User: The target is a DUF2314 domain-containing protein from Agrilactobacillus.

Target sequence: MAYTLLNRTTLEKADHPSELQLATIDDKMTMVKLGFKAADGSLERMWVKVEAINGDQYRGKLINIPDRIEGLSEGDELNFTKDNIIAINNPQITYECKCADA

Starting nanobody, numbered sequentially: QVQLQESGGGLVQPGGSLRLSCIASGRTSDIESTGWFRQVPGKERTFVSGIDFDRGILYYVNSVKGRFTISRDRAKNTVYLQMNSLKPEDTAVYYCAALLRGETSFYWGQGTQVTVSS

The two are predicted to dock like this:
Amino acid sequence: MAYTLLNRTTLEKADHPSELQLATIDDKMTMVKLGFKAADGSLERMWVKVEAINGDQYRGKLINIPDRIEGLSEGDELNFTKDNIIAINNPQITYECKCADA
Amino acid sequence: QVQLQESGGGLVQPGGSLRLSCIASGRTSDIESTGWFRQVPGKERTFVSGIDFDRGILYYVNSVKGRFTISRDRAKNTVYLQMNSLKPEDTAVYYCAALLRGETSFYWGQGTQVTVSS
């Protein structure tokens, strides 16, 4: 196996998306970041354009060029679950932080 | 173990306003976040707005930003969605959803119909 995907639940809570953030993902403009662990143990954090959602299952297209993972290329499609998602970029969602508004 | 009840939906003309309420009962002190979603027949529920109580962050889909405001009355265990400048494309069943700390699935209300039509 050329790589495995990092599980977000192995990260500190502050270092991965909340369930509410995961609920904002769509299959139109959302990119998600996944952790790709190569055979040599190195980790590449790369972006995937979300193309389809079926429950907890996602399919998307890799938009970065892998550095250390043979057999994986920019544009390749891959399947993942919500537990593999370590960051979200959805330009259609606006945030307002109240935690620092004092 | 959390029950949610939405209210405040109805029929309104374009440009009008409605205020949705989501009253929570049960394990309300364990609620980490609450969100509003909407669903048009034949389509999946889509996110509208949410509030993360622990982080103090509000979320809006851009199509409602500036028109809709999410807020909370902690004493009443109620989350509101103030909807102004309503458009026909806002027509949907609106659902309240709550996430308890440590859980990975939302609890859902029964939904309230919002219809924007001339």

All structures and binding changes here are computed predictions, not observations.

In the nanobody, Glu32 forms a salt bridge with target Lys13, while Thr104 rests against target Glu19 and makes a backbone hydrogen bond to Lys82. Is predicted binding better after Glu32Phe + Thr104Asp, or not?

Expert: Not. It's worse, so the starting design remains the template. Phe32 finds no lasting contact, and Asp104 loses the bond while bringing negative charge near target Glu19. The missing salt bridge and the repulsion could both contribute.

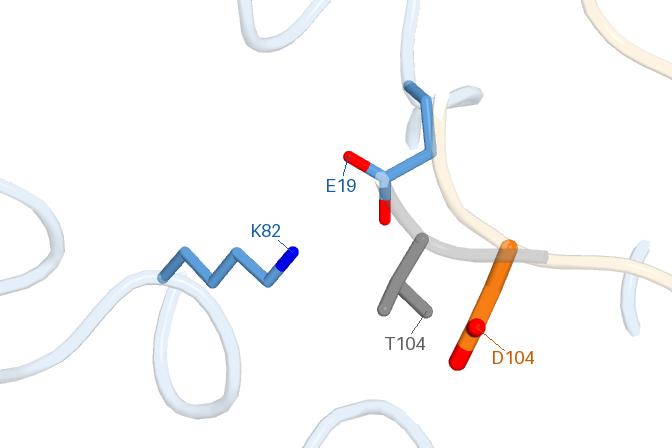
Thr104Asp near target Glu19 and Lys82, with the old side chain gray, the new one orange and target residues blue. In every panel, a dashed line is a polar contact in that particular model; the text counts only contacts that most of the models share.

User: Gly56 bonds backbone to backbone with target Lys98 and Cys99; Leu58 does so with Glu96 and touches Lys98. Relative to the template, is Gly56Ile + Leu58Ile predicted to bind tighter or looser?

Expert: Neither; it's about level, and the template stays. Ile58 keeps leucine's contacts. Ile56 loses the bond to target Cys99 but leans on it and Lys98, perhaps an even trade.

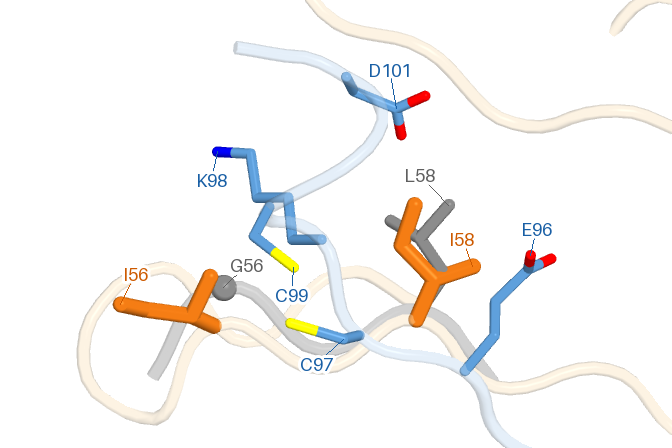
Gly56Ile + Leu58Ile beside target Glu96, Lys98 and Cys99.

User: Tyr59, in CDR2, contacts target Leu20, Gln21, Ile93 and Tyr95, and hydrogen-bonds to Gln21. Would Gly56Lys + Tyr59Leu hurt binding?

Expert: No, it's predicted to help, and this becomes the template. Lys56 gives up glycine's backbone bonds, Leu59 keeps only target Ile93 and Tyr95, and binder Arg55 gains a bond to target His16. The contacts don't explain the gain, though leucine may fit better between the target's helix and strand.

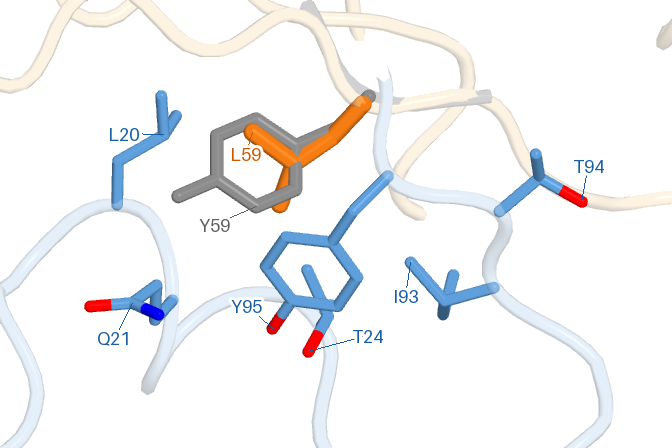
Tyr59Leu among target Leu20, Gln21, Ile93 and Tyr95.

User: Leu58 still lies along target Glu96 and Lys98, and Glu103 grazes target Glu19. What is the expected outcome of Leu58Met + Glu103Ala?

Expert: Probably unchanged binding, so neither is kept. Met58 retains leucine's contacts and adds side-chain contact with target Glu96. Ala103 stays peripheral, which may be why removing that charge matters little.

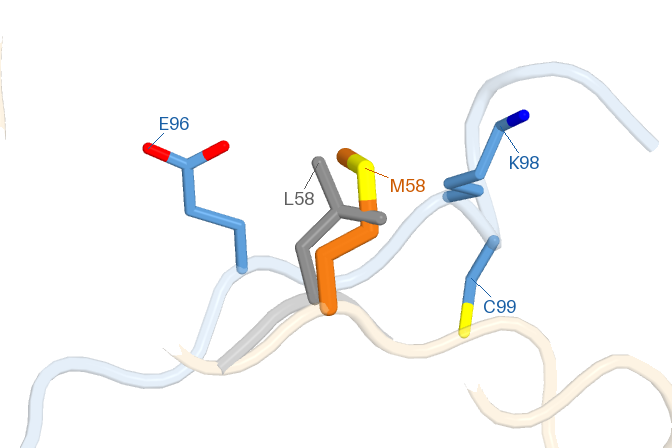
Leu58Met beside target Glu96 and Lys98.

User: Thr34 has no steady contact, Arg55 hydrogen-bonds to target Lys13, His16 and Gln21, and Leu99 touches target Glu19. Is predicted binding better after Thr34Val + Arg55Gln + Leu58Met + Leu99Val, or not?

Expert: Better, yes, and all four enter the template. Val34 brushes target Leu20, Gln55 loses arginine's bonds, Met58 behaves as before and Val99 still meets Glu19. Leu58Met did little in the previous trial, so the others may matter more, but the contacts don't show why.

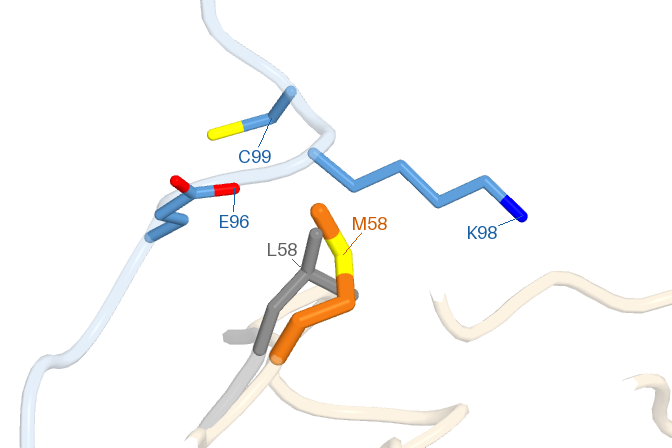
Leu58Met next to target Glu96, Lys98 and Cys99.

User: Asp54 skims target Lys13, and Leu59 sits against target Ile93 and Tyr95. Is Asp54Ser + Leu59Trp predicted to bind tighter or looser than the template?

Expert: Far looser, so it's dropped. Ser54 remains marginal. Trp59 additionally reaches target Leu20 and Gln21, but binder Thr104 loses its bond to Lys82 and Met58 its side-chain contact with Glu96. The large ring may wedge the surfaces apart.

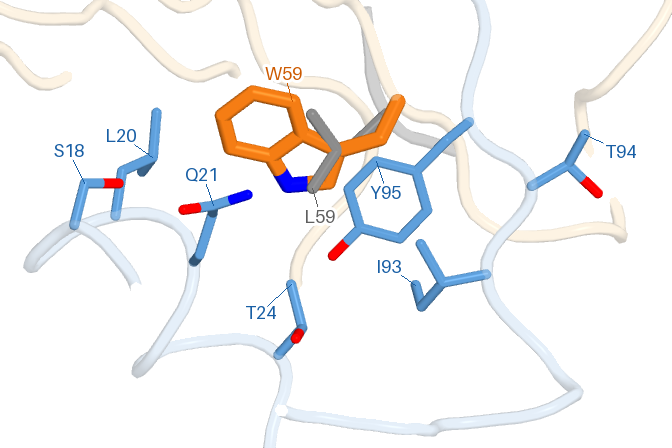
Leu59Trp among target Leu20, Gln21, Ile93 and Tyr95.

User: With Leu59 on the target's strand, Thr104 by target Glu19 and Lys82, and Ser105 without a steady partner, would Leu59Ile + Thr104Asn + Ser105Arg hurt binding?

Expert: No, the prediction is that it helps, making this the new template. Ile59 exchanges target Ile93 for Leu20 while keeping Tyr95, so it spans helix and strand, and binder Phe47 gains Ala23. Asn104 preserves threonine's contacts. Arg105 only brushes Glu19, though their opposite charges may help. No single mutation can take the credit.

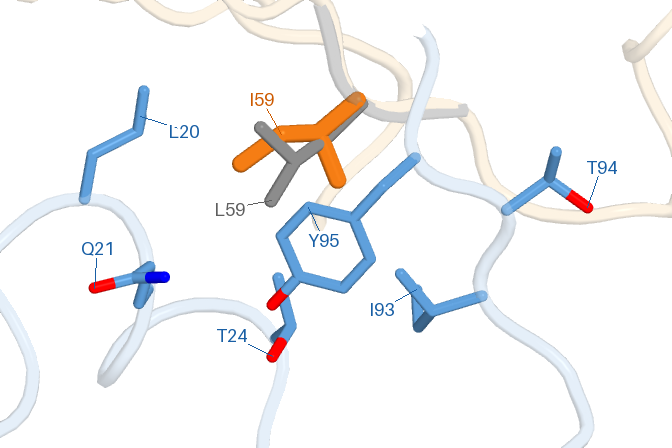
Leu59Ile among target Leu20, Ile93 and Tyr95.

User: Gly35 and Asp52 lightly touch target Leu20, Asp52 also Ser18, and Ile57 lies against target Tyr95 and Cys97. What is the expected outcome of Gly35Asn + Asp52Leu + Ile57Phe?

Expert: Probably much diminished binding, and the template stands. No reliable pose emerges, so the new contacts are unknown. Added bulk near the target's helix and strand is one possible cause.

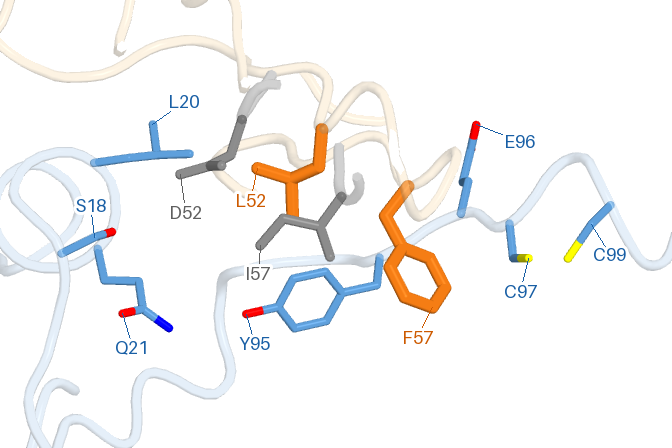
Ile57Phe + Asp52Leu near target Ser18, Leu20, Tyr95 and Cys97.

User: Asp54 skims target Lys13, Lys56 skirts target Glu96 through Cys99, and Ile59 touches Leu20 and Tyr95. Is predicted binding better after Asp54Tyr + Lys56Pro + Ile59Leu, or not?

Expert: Not. It's worse and is set aside. Pro56 gains a backbone bond to target Lys98, but Tyr54 finds no partner and Leu59 trades Leu20 for Ile93. Losing that link to the helix may contribute.

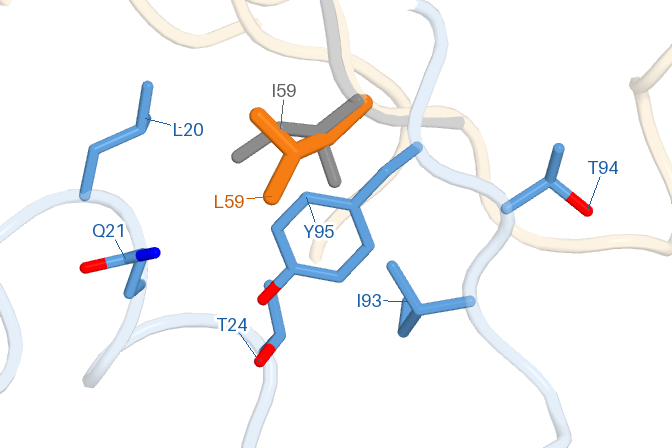
Ile59Leu among target Leu20, Ile93 and Tyr95.

User: Phe106, in CDR3, covers target Glu19, Leu20 and Ala23. Ile59 shares Leu20, while Asp52 and Asp54 make only glancing contacts. Is Asp52Asn + Asp54Thr + Ile59Gln + Phe106Tyr predicted to bind tighter or looser than the template?

Expert: Much looser, with no trustworthy pose, so nothing carries forward. Polar groups at binder positions 59 and 106 may suit the greasy surface around target Leu20 poorly.

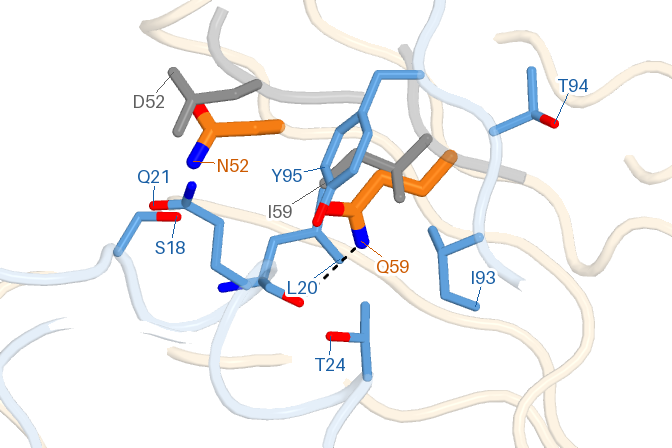
Ile59Gln + Asp52Asn near target Ser18, Leu20 and Tyr95.

User: Gly35 and Gly50 just reach target Leu20, Ile59 rests on it, and Asn104 meets target Glu19 and Lys82. Would Gly35Asn + Gly50Asn + Ile59Ser + Asn104Lys hurt binding?

Expert: Yes, it's predicted to hurt badly, and the template is kept. The pose is too uncertain to read. The glycines may leave room for target Leu20 that asparagines would fill, and serine offers little hydrophobic surface.

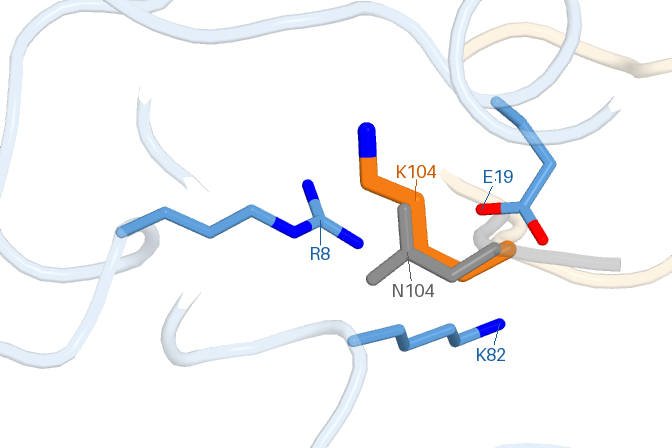
Asn104Lys near target Arg8, Glu19 and Lys82, with the variant laid onto the earlier design's pose.

User: Met58 lies along target Glu96, Ile59 spans Leu20 and Tyr95, and Asn104 and Arg105 sit by Glu19. What is the expected outcome of Met58Ile + Ile59Tyr + Asn104Thr + Arg105Ser?

Expert: Probably far weaker binding; it's discarded. Tyr59 recovers its original contacts, including the bond to target Gln21, and Ile58 keeps its backbone bond. However, Thr104 and Ser105 leave target Glu19, and binder Phe47 and Tyr60 lose contact with Ala23 and Glu96, respectively. Tyrosine's bulk may disturb the surrounding fit.

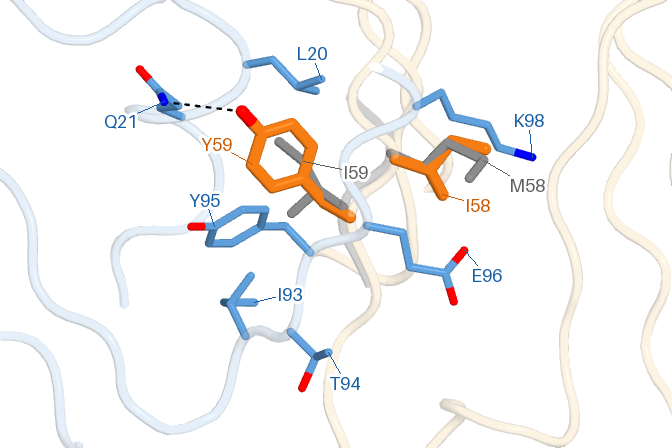
Ile59Tyr + Met58Ile near target Leu20, Gln21, Tyr95 and Glu96.

User: Ile51 grazes target Leu20, Met58 follows Glu96, Val99 rests on Glu19 and Arg105 brushes it. Is predicted binding better after Ile51Glu + Met58Ser + Val99Ser + Arg105Tyr, or not?

Expert: Not. It's worse, leaving the template in place. Ser58 keeps the backbone bond, but its side chain meets target Lys98 instead of Glu96. Glu51, Ser99 and Tyr105 make only faint contacts. Replacing three hydrophobic side chains with polar ones may weaken the packing.

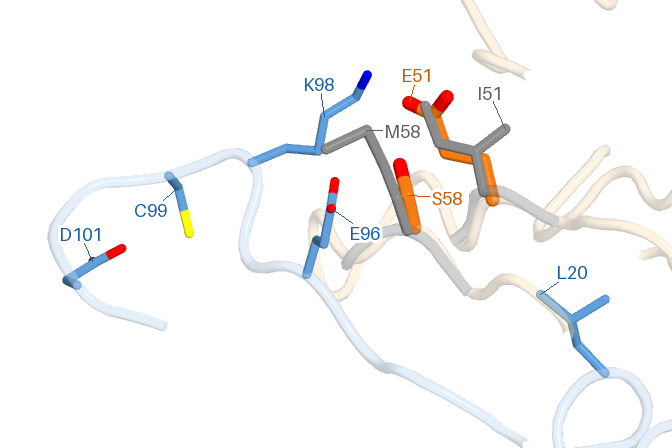
Met58Ser + Ile51Glu near target Leu20, Glu96 and Lys98.

User: Ile59 touches target Leu20 and Tyr95, Val99 and Asn104 touch target Glu19, and Asn104 bonds to Lys82. Is Ile59Tyr + Val99Ile + Asn104Thr predicted to bind tighter or looser than the template?

Expert: Far looser, so it isn't kept. Tyr59 again bonds to target Gln21 and Ile99 reaches Leu20, but binder Phe106 loses Leu20 and Thr104 loses the Lys82 bond. The larger residues may crowd the helix.

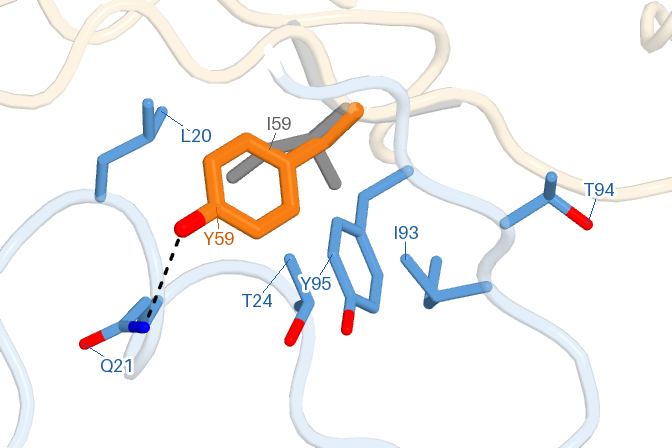
Ile59Tyr among target Leu20, Gln21, Ile93 and Tyr95.

User: Gly50 is just within reach of target Leu20, and Ile57 lies on target Tyr95 and Cys97. Would Gly50Glu + Ile57Lys hurt binding?

Expert: Yes, severely in the prediction, and the template holds. There is no dependable pose. Both mutations put charges beside nonpolar target surface, where shedding water would probably be costly.

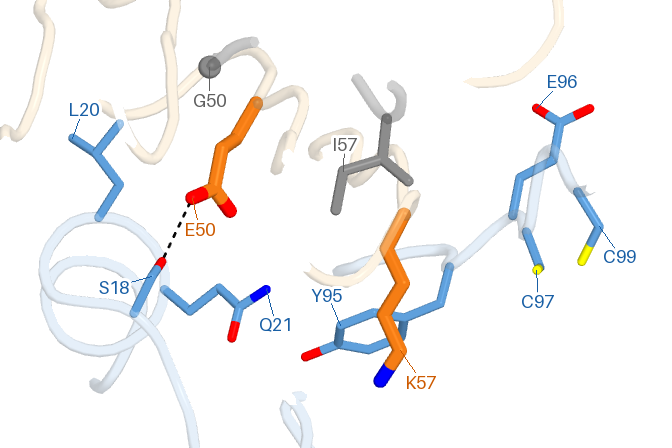
Ile57Lys + Gly50Glu near target Leu20, Tyr95 and Cys97.

User: Lys56 skirts the end of the target's strand, Ile59 spans Leu20 and Tyr95, and Asn104 and Arg105 adjoin Glu19. What is the expected outcome of Lys56Gly + Ile59Tyr + Asn104Thr + Arg105Ser?

Expert: Probably diminished binding, so these reversions aren't adopted. Gly56 regains a backbone bond to target Lys98, Tyr59 bonds to Gln21 and Thr104 keeps its contacts, but Ser105 leaves Glu19 and binder Phe47 loses Ala23. Tyrosine may again fit poorly, although Asn104Thr accompanies each return to it.

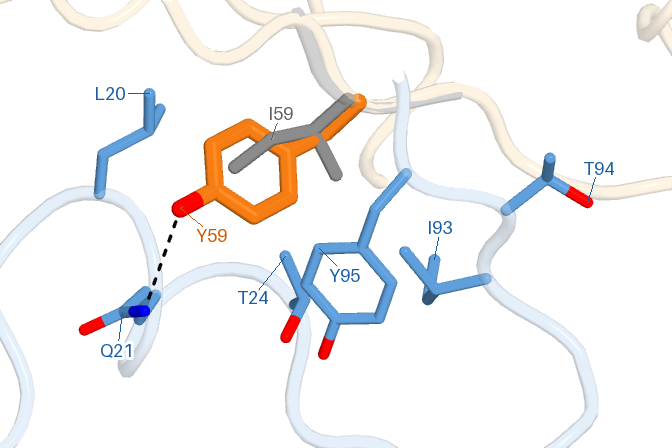
Ile59Tyr beside target Leu20, Gln21 and Tyr95.

User: Gly50 lightly touches target Leu20, as Asp54 does target Lys13. Is predicted binding better after Gly50Leu + Asp54Arg, or not?

Expert: Not. It's far worse and is dropped. Leu50 presses on target Leu20 and Gln21, and Arg54 bonds to the backbone of Lys13 and His16. Meanwhile binder Glu32 loses its salt bridge, Phe47 loses Ala23 and Ile57 loses Tyr95. The added bulk seems to shift the binder off established contacts.

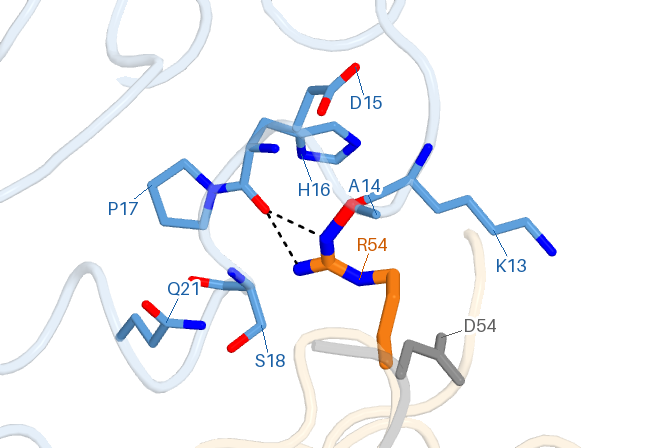
Asp54Arg near target Lys13, Ala14 and His16, with the old binder laid onto the new pose.

User: Ser33 touches target Leu20, Met58 lies along Glu96, and Phe106 covers Glu19, Leu20 and Ala23. Is Ser33Tyr + Met58Lys + Phe106Val predicted to bind tighter or looser than the template?

Expert: Much looser, so the template stays. Tyr33 adds target Glu19 and Lys58 forms a salt bridge with target Asp101. But Val106 makes no steady contact, binder Phe37 and Phe47 both leave Ala23, and Glu32 loses Lys13. The aromatic grip on the helix appears to come undone.

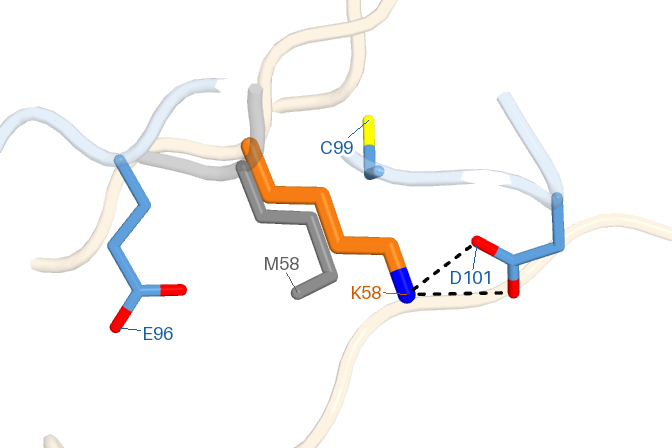
Met58Lys near target Glu96, Cys99 and Asp101.

User: Which design is best overall?

Expert: The template from the seventh trial, predicted to bind far better than the start, with a confidently modelled interface. It carries Thr34Val + Arg55Gln + Gly56Lys + Leu58Met + Tyr59Ile + Leu99Val + Thr104Asn + Ser105Arg.

Final sequence: QVQLQESGGGLVQPGGSLRLSCIASGRTSDIESVGWFRQVPGKERTFVSGIDFDQKIMIYVNSVKGRFTISRDRAKNTVYLQMNSLKPEDTAVYYCAAVLRGENRFYWGQGTQVTVSS

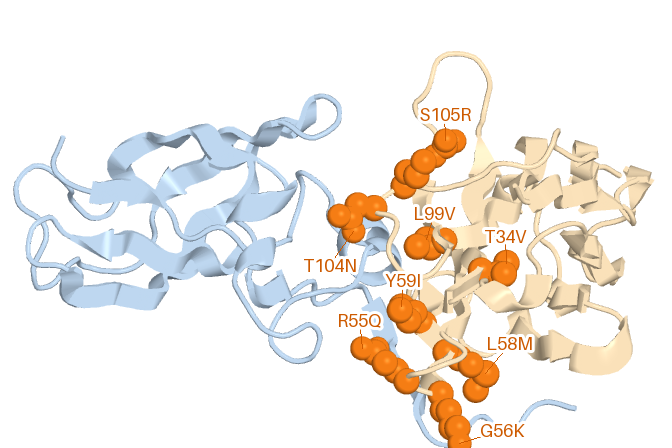
The whole final complex, with the target pale blue, the binder pale orange and side chains that differ from the start as orange spheres.

User: What does this target want from a binder?

Expert: The predictions favor gripping its helix and strand together. Binder Met58, Tyr60 and Asn62 pair backbones with target Glu96, Thr94 and Gln92; position 58 tolerates leucine, isoleucine or methionine. Hydrophobic Ile57 and Val61 cover the strand, aromatic Phe37, Phe47 and Phe106 hold the helix around target Ala23, and a compact aliphatic residue at 59, preferably isoleucine, links target Leu20 and Tyr95.

At the edges, they favor salt bridges from binder Glu32 to target Lys13 and from Lys65 to Glu96, with Val99 and a neutral Asn104 beside Glu19.

They disfavor aromatic or polar residues at binder position 59, replacing Gly35 or Gly50, an acid at 104 and shrinking Phe106, though each was only tried alongside other mutations. Extra contacts are no guarantee of better predicted binding, especially when existing ones are lost.